# A nanobody against a DUF402 protein

A surface that mixes exposed aromatic and aliphatic side chains with acidic ones poses a chemical problem: a binder must cover the greasy patches without stranding charges away from water. Here that surface belonged to a DUF402 domain-containing protein from Microbacteriaceae, and the binder was a nanobody. All structures and binding effects below were inferred by computation, not observed.

Target: MTDDRLPQSPVRPAPGSPLAFRWRKWDGGIHWVHECVYLGRDQWGEWFGQPAGWRSTRPGRDFATDHASVTLLPLSGDYAYTHNAPPHPTSVYIDIAWDVRWDEGTDPTGIDMDLDVVSRVDRGIYIDDRDEWDEHRVAYGYPGEIVEHLDALATELERQVTAGLTPFDPATAAAWLARLAAFGLGPGDAPGAGTATPA

Starting nanobody: QVQLVESGGGLVQAGGSLRLSCAASGFNSRLGRFYWYRQAPGKEREWVAAINVLLGITRYADSVKGRFTISRDNAKNTVYLQMNSLKPEDTAVYYCNVRPPGITPESEEYWGQGTQVTVSA

Predicted starting complex, target first:
């Protein structure tokens, strides 16, 4: 007999399973789709990895990445934290988001809310795309309560990345990048790669 | 400090209705994402319904679509599950779950203790 006083976590695919992370715009329009694999979870949420050579696409853009990365989707559902494998000049890229979720039997998805927290070797840590944020919050009509929360969230994330707080510390990212690397996935393993012609 | 208390469960005949309540305290529930899950004896927990409170967006599992409605009372910090046309297969313990926004670890994901719903043939 199971003790069901606390419900179990969602059923997830095995680590290493391929899936796509699907970004949306506020109006529901398709945005970036990142081919990736599920890596597992920790106390912060669900972790995904994109091997080098796997694809990222949006309307008008389609390319294979030249580096590996790992991404945390936190249970709060209001940001996505990506860490690029060294020596990439951008180490941290946090998308401010809304309604980030991964329902059972689906791909993970979220609304891109424009603001980003970025760490670059040549520039340090900063909040990016405020001009796009200012334009879109008017054009799309973002609710004021969401605007206030996400602006404050971006500021707090900038502070935590600057302070090196977990999960934004280099050691946490290194551990997840090592888990990704352990699967040995290259461009030939990407979804849809079976039709590719060697360059 | 965050607490969720479910209520409204009970015994009902097939075809009947119940309304479950999830009373929330200890956080700004307007920014919360609320979920109903259920677990029948010997089965895995399954998702039933979700509401993103501020967006007013509701989602339902296929097994309950058209019969169940999730809603929130703006004044009461309470999320409801209206269950109509109940079937014996709806028999389960029903759990409320919330995920507050912001920087939180998984250990701060909050669940109620559950309320039993029994639907007799």

Numbering runs sequentially along each chain, without an antibody scheme. Each mutant was built on, and compared with, the working design, the best so far. Residues belong to the nanobody unless assigned to the target.

## CDR3 and CDR2

Histidine in place of Pro101 and glutamine in place of Pro105, both in CDR3, lowered computed binding. The prolines had rested on the target's His149 and Trp44, respectively. The mutant had no reliable pose, so its contacts could not be read.

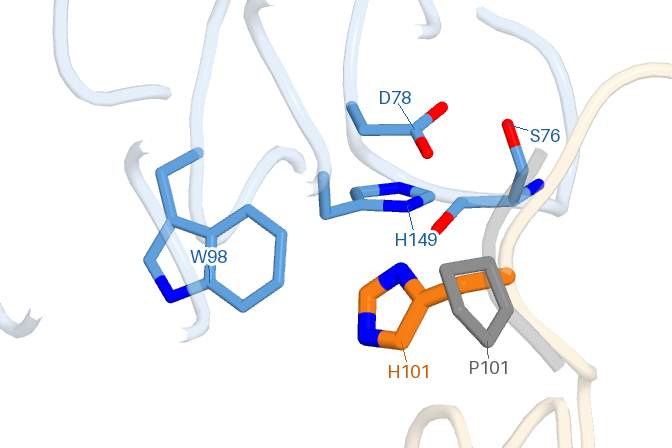
Histidine in place of Pro101 near target Trp98 and His149, with the old side chain gray, the new orange and target residues blue. Dashes in these pictures mark polar contacts in a single prediction; some don't hold up in repeat predictions, and the text doesn't count them.

Phenylalanine in place of Leu54 and glycine in place of Arg59, in CDR2, were predicted to weaken binding. Leu54 had touched target Ile146, while Arg59 had paired with target Asp103 despite the like charge of target Arg101 nearby. Glycine cannot form that salt bridge, but an uncertain pose left the cause open.

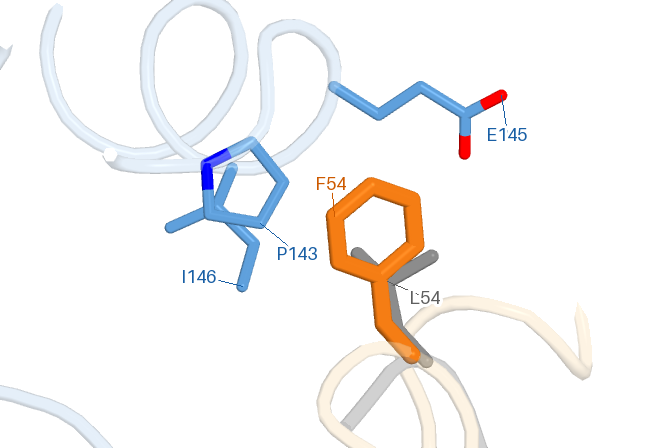
Phenylalanine in place of Leu54, near target Pro143, Glu145 and Ile146.

A mutant with glycine in place of Pro101 and alanine in place of Pro105 was inferior by the score and could not be placed confidently. Removing both rings may have loosened CDR3 and reduced its cover of target His149 and Trp44.

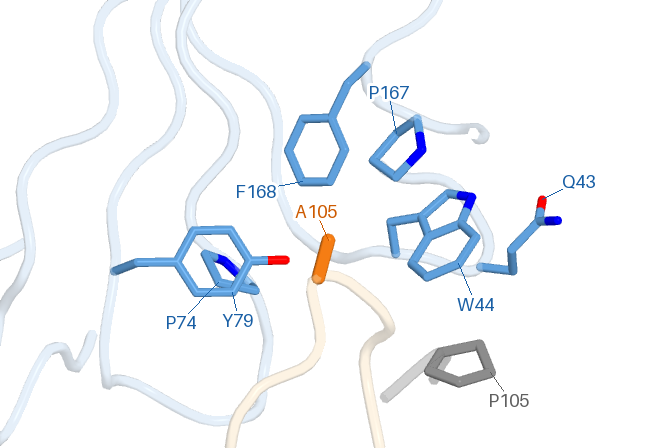
Alanine in place of Pro105, overlaid on the earlier pose near target Gln43 and Trp44.

With threonine in place of Pro105 and leucine in place of Glu106, computed binding went up. The new residues kept the old partners, target Trp44 and Gln43, although framework Arg45 lost its packing against target Pro7. Shedding a negative charge may have suited this acidic target, but neither mutation was tested alone. Both entered the working design.

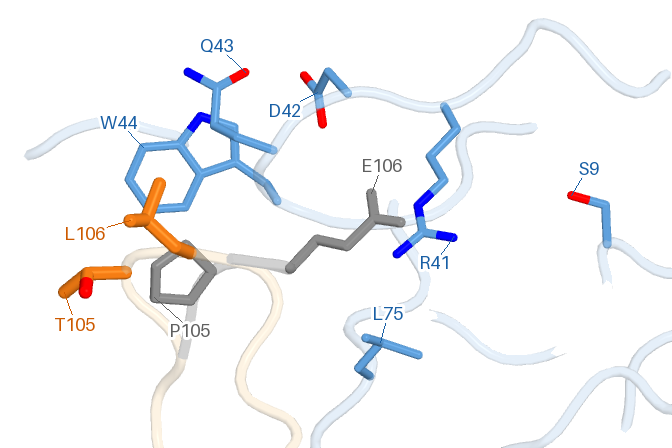
Threonine in place of Pro105 and leucine in place of Glu106, near target Gln43 and Trp44.

## The CDR1 arginines and neighboring loops

Tyrosine in place of Arg30 and asparagine in place of Arg33, in CDR1, were predicted to be severely damaging. Arg30 had formed a salt bridge with target Glu145, and Arg33 had hydrogen-bonded to the target backbone at Leu75, Ser76 and Val100. No dependable pose showed which change mattered.

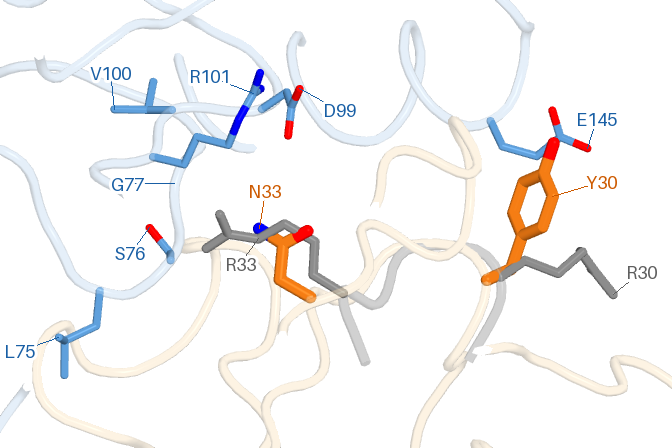
Tyrosine in place of Arg30 and asparagine in place of Arg33, near target Glu145, Leu75, Ser76 and Val100.

Computed binding fell sharply with arginine in place of Pro101 and leucine in place of Ile103. Pro101 had sat against target Trp98 and His149, and Ile103 along the target helix from Leu153 to Gln160. A long, charged arginine plausibly fitted poorly against those aromatic rings, though the pose was unresolved.

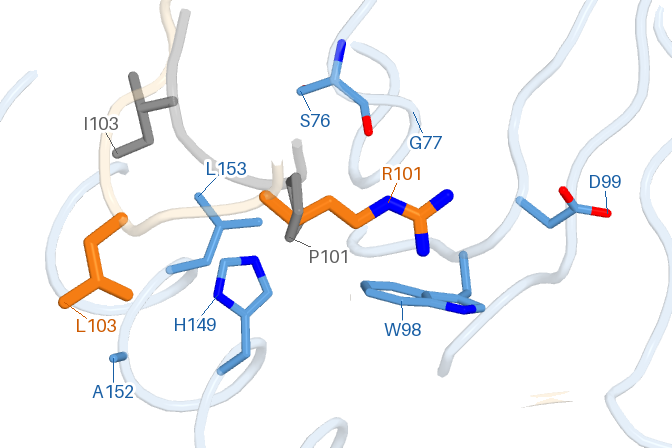
Arginine in place of Pro101 and leucine in place of Ile103, overlaid on the earlier pose near target Trp98, His149 and Leu153.

Lysine in place of Thr105, on its own, was predicted to weaken binding and gave no trustworthy pose. The compact threonine had lain against target Trp44, where a long, charged chain was presumably harder to accommodate.

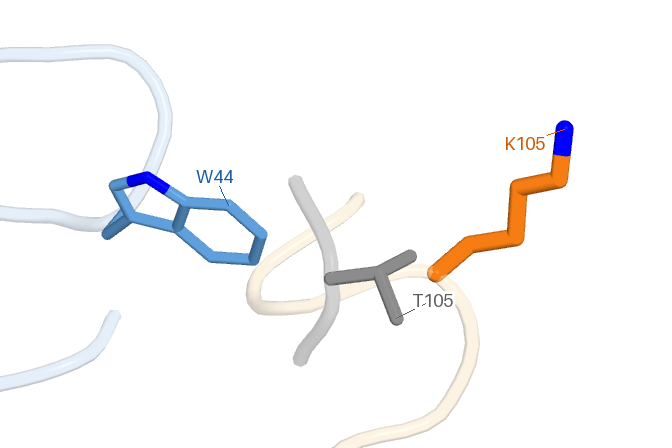
Lysine in place of Thr105, beside target Trp44.

Valine in place of Arg30 and valine in place of Leu55 proved far inferior by the score. The pair removed the charge facing target Glu145 and shortened a CDR2 side chain that had reached target Trp26, Trp98 and Asp99. Lost reach was one possible cause, unconfirmed without a credible pose.

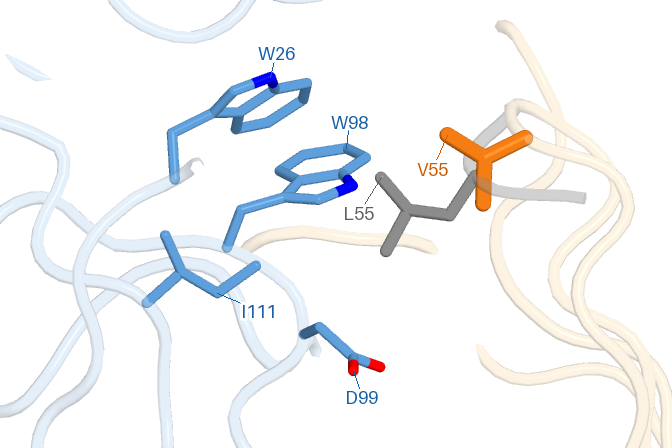
Valine in place of Leu55, overlaid on the earlier pose near target Trp26, Trp98 and Asp99.

## Along the target helix

Isoleucine in place of Leu54, threonine in place of Gly102 and leucine in place of Ile103 were together predicted to strengthen binding. Ile54 added target Trp98 and Pro143 to the existing Ile146 contact. Thr102 gave up glycine's backbone hydrogen bonds to target Ser76 and Asp78, and Leu103 settled on target Ala152 and Leu153. Broader nonpolar packing may have outweighed the lost bonds. All three were kept, and leucine's return suggested that Arg101 had been the earlier liability.

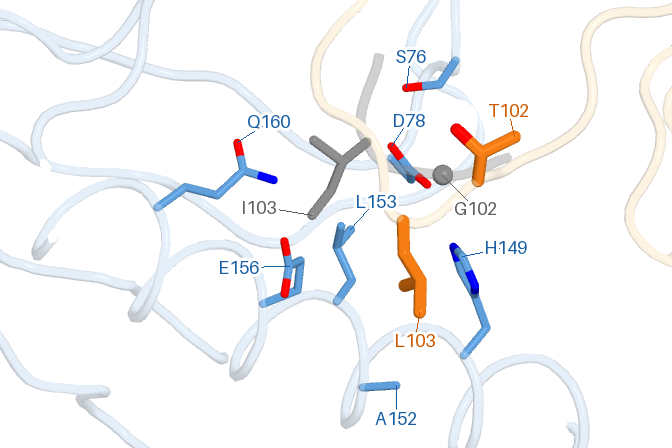
Threonine in place of Gly102 and leucine in place of Ile103, near target Asp78, Ala152 and Leu153.

Phenylalanine in place of Ser29, in CDR1, raised computed binding and was retained. Neither residue touched the target consistently, and Leu106 lost its contact with target Gln43, so the contacts did not explain the gain.

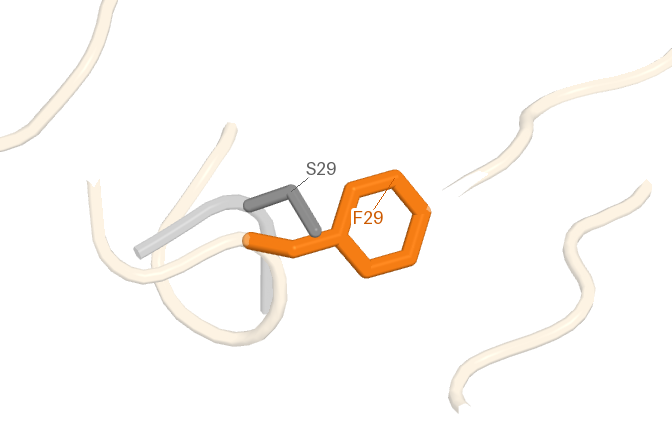
Phenylalanine in place of Ser29, with no target residue close enough to draw.

## Around the target's Leu75 and Trp98

Phenylalanine in place of Arg99, in CDR3, was predicted to be tolerated, with no clear gain, and was not adopted. Both side chains lay on target Leu75, suggesting that this contact needed no charge. Leu106 regained target Gln43, while Ser107 traded a hydrogen bond to the target's Trp44 backbone for one at Ser76.

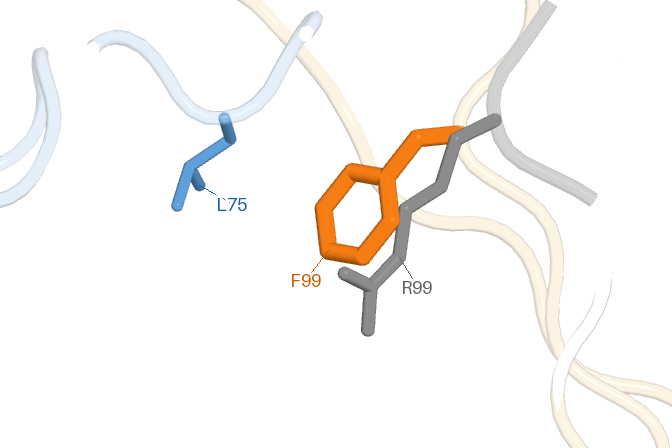
Phenylalanine in place of Arg99, beside target Leu75.

Tryptophan in place of Leu55 and leucine in place of Ser107 drove computed binding far down. Trp55 kept target Trp26 and reached Ile111 but left Trp98 and Asp99, and Asn52 lost its hydrogen bond to target Asp99. In CDR3, Leu107 still touched target Leu75 but lacked serine's hydrogen bonds to the Trp44 and Leu75 backbone. Either replacement may have been too bulky.

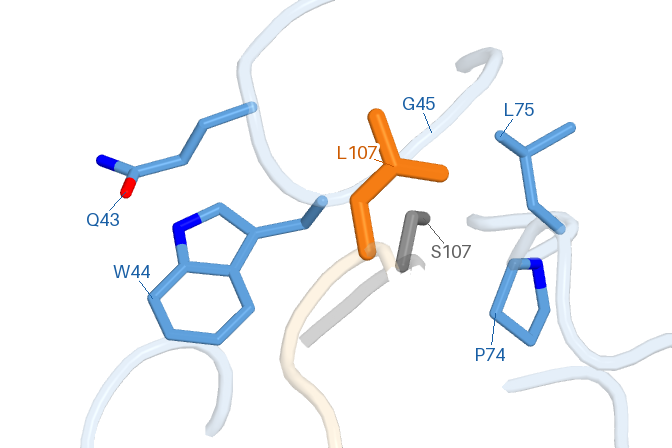
Leucine in place of Ser107, near target Trp44 and Leu75.

Aspartate in place of Ile54 and glycine in place of Ser107 were predicted to be damaging. Asp54 kept only target Ile146, Leu55 slipped off target Trp98, and Gly107 merely grazed target Leu75 and its surroundings. A carboxylate probably suited the nonpolar patch poorly, while glycine offered no side chain for packing.

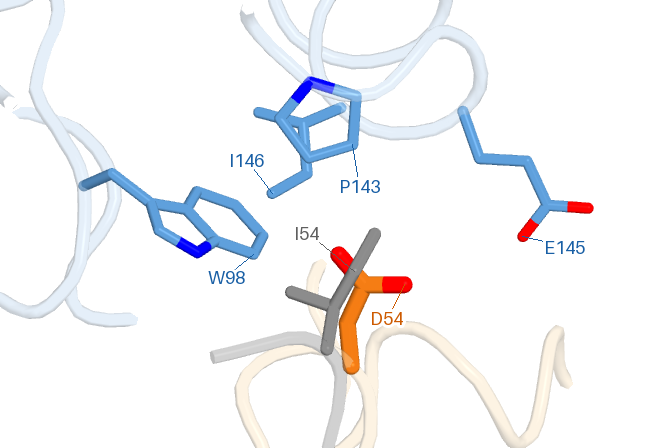
Aspartate in place of Ile54, near target Trp98, Pro143 and Ile146.

Alanine in place of Pro101 and alanine in place of Ser107 were superior by the score and joined the working design. Ala101 stayed on target His149, and Ala107 on target Leu75 without serine's hydrogen bonds. A methyl group apparently sufficed at both sites.

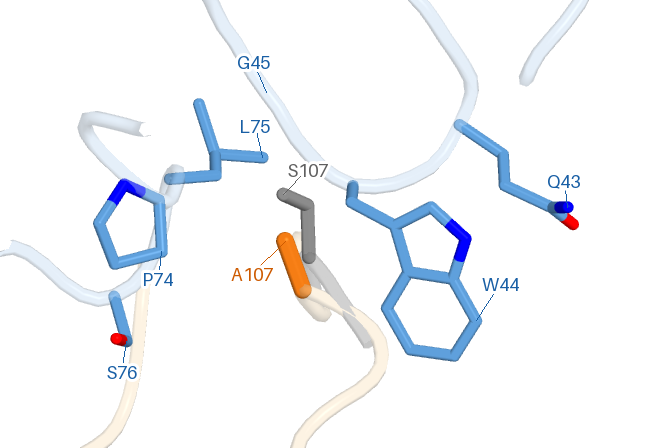
Alanine in place of Ser107, near target Gln43, Trp44 and Leu75.

## CDR1 and its flanking contacts

Serine in place of Arg33 and threonine in place of Ile57 were predicted to be advantageous, and both were carried forward. Ser33 abandoned arginine's hydrogen bonds to the target backbone, while Thr57 in CDR2, like isoleucine, only brushed target Asp99. A new salt bridge between Glu109 and target Arg41 may have compensated.

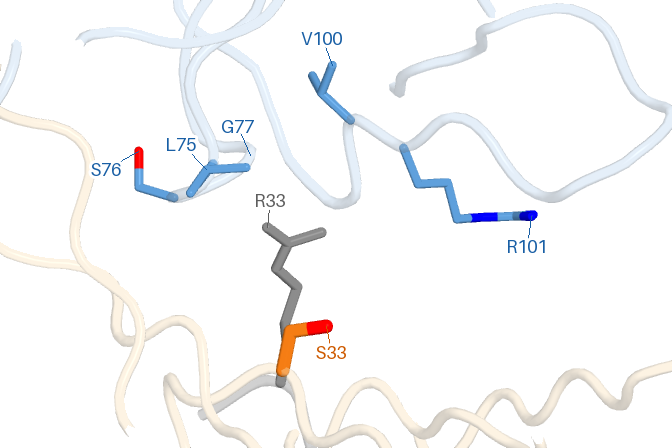
Serine in place of Arg33, near target Leu75, Ser76 and Val100.

Computed binding was essentially unchanged with leucine in place of Arg30 and serine in place of Thr102, so the working design stood. Leu30 leaned on target Glu145 without the salt bridge, which therefore seemed dispensable. Position 102 remained in only marginal contact.

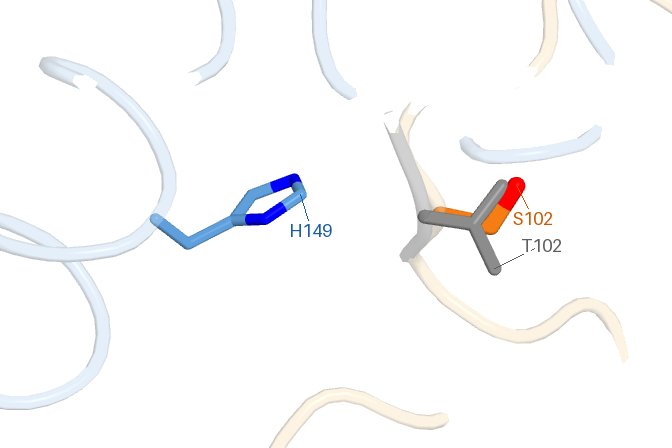
Serine in place of Thr102, near target His149.

Tyrosine in place of Leu31 and methionine in place of Ile54 were predicted to weaken binding. Tyr31 hydrogen-bonded to the target's Glu145 backbone but lost target Trp98, and Met54 exchanged target Pro143 for Glu145. The pose shifted, adding framework contacts but costing CDR3 its hold on target Ala152, Gln160 and Gln43, perhaps the greater loss.

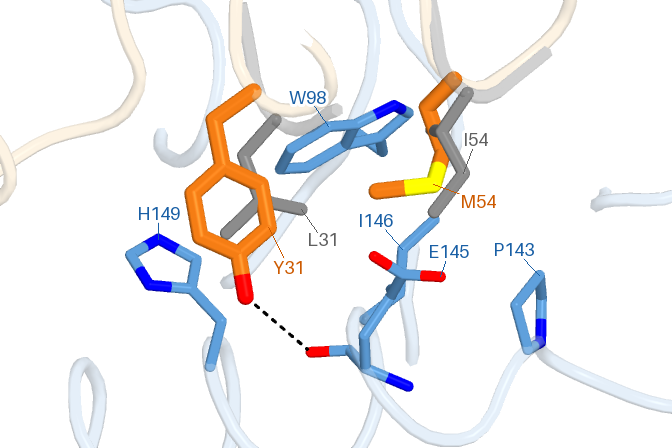
Tyrosine in place of Leu31 and methionine in place of Ile54, near target Trp98, Glu145 and His149.

Phenylalanine in place of Leu31, isoleucine in place of Thr102 and arginine in place of Leu103 sent computed binding down. Phe31 preserved leucine's partners, Ile102 scarcely met the target, and Ile54 and Ala101 gained contacts. Arg103, however, no longer held target Ala152 and Leu153, making lost helix packing a plausible cause.

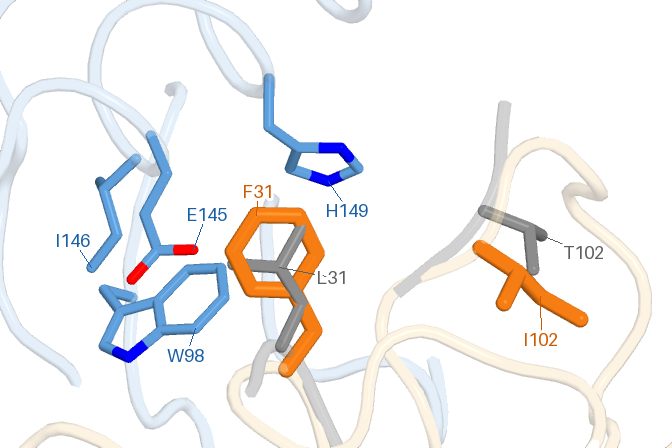
Phenylalanine in place of Leu31 and isoleucine in place of Thr102, near target Trp98, Glu145 and His149.

## The whole interface

The best design was the mutant that introduced Ser33 and Thr57, which also carried Phe29, Ile54, Ala101, Thr102, Leu103, Thr105, Leu106 and Ala107. Its interface was modelled confidently, and its predicted binding far exceeded that of the start.

Final nanobody: QVQLVESGGGLVQAGGSLRLSCAASGFNFRLGSFYWYRQAPGKEREWVAAINVILGTTRYADSVKGRFTISRDNAKNTVYLQMNSLKPEDTAVYYCNVRPATLTTLAEEYWGQGTQVTVSA

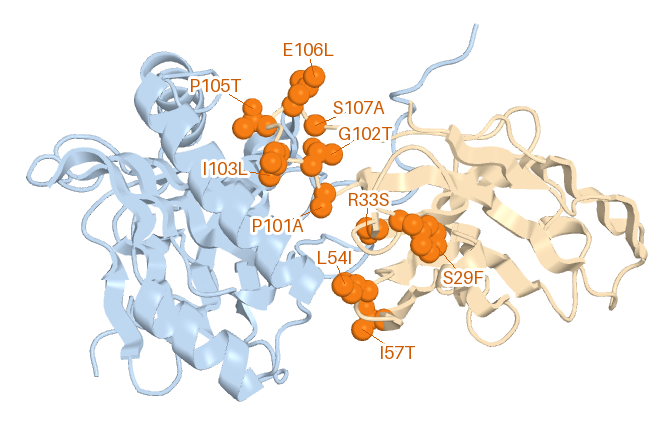
The final complex, with the target pale blue, the nanobody pale orange and side chains differing from the start as orange spheres.

The predictions favored medium-sized aliphatic side chains around the target's Trp98 and adjoining helix: leucine at 31, 55 and 103, and isoleucine at 54. They favored small residues where CDR3 approached the target: alanine at 101 against His149, alanine at 107 against Leu75, and threonine at 105 against Trp44, hydrogen-bonded to Gln160. Asn52, Arg59 and Glu109 supplied polar links to target Asp99, Asp103 and Arg41, whereas charge appeared optional at 30, 33 and 99.

Although most mutations were tested only in combination, the predictions argued against aromatic rings at 31, 54 and 55, shortening Leu55, glycine or a bulky residue at 101 and 107, and charged side chains at 54, 101, 103 and 105.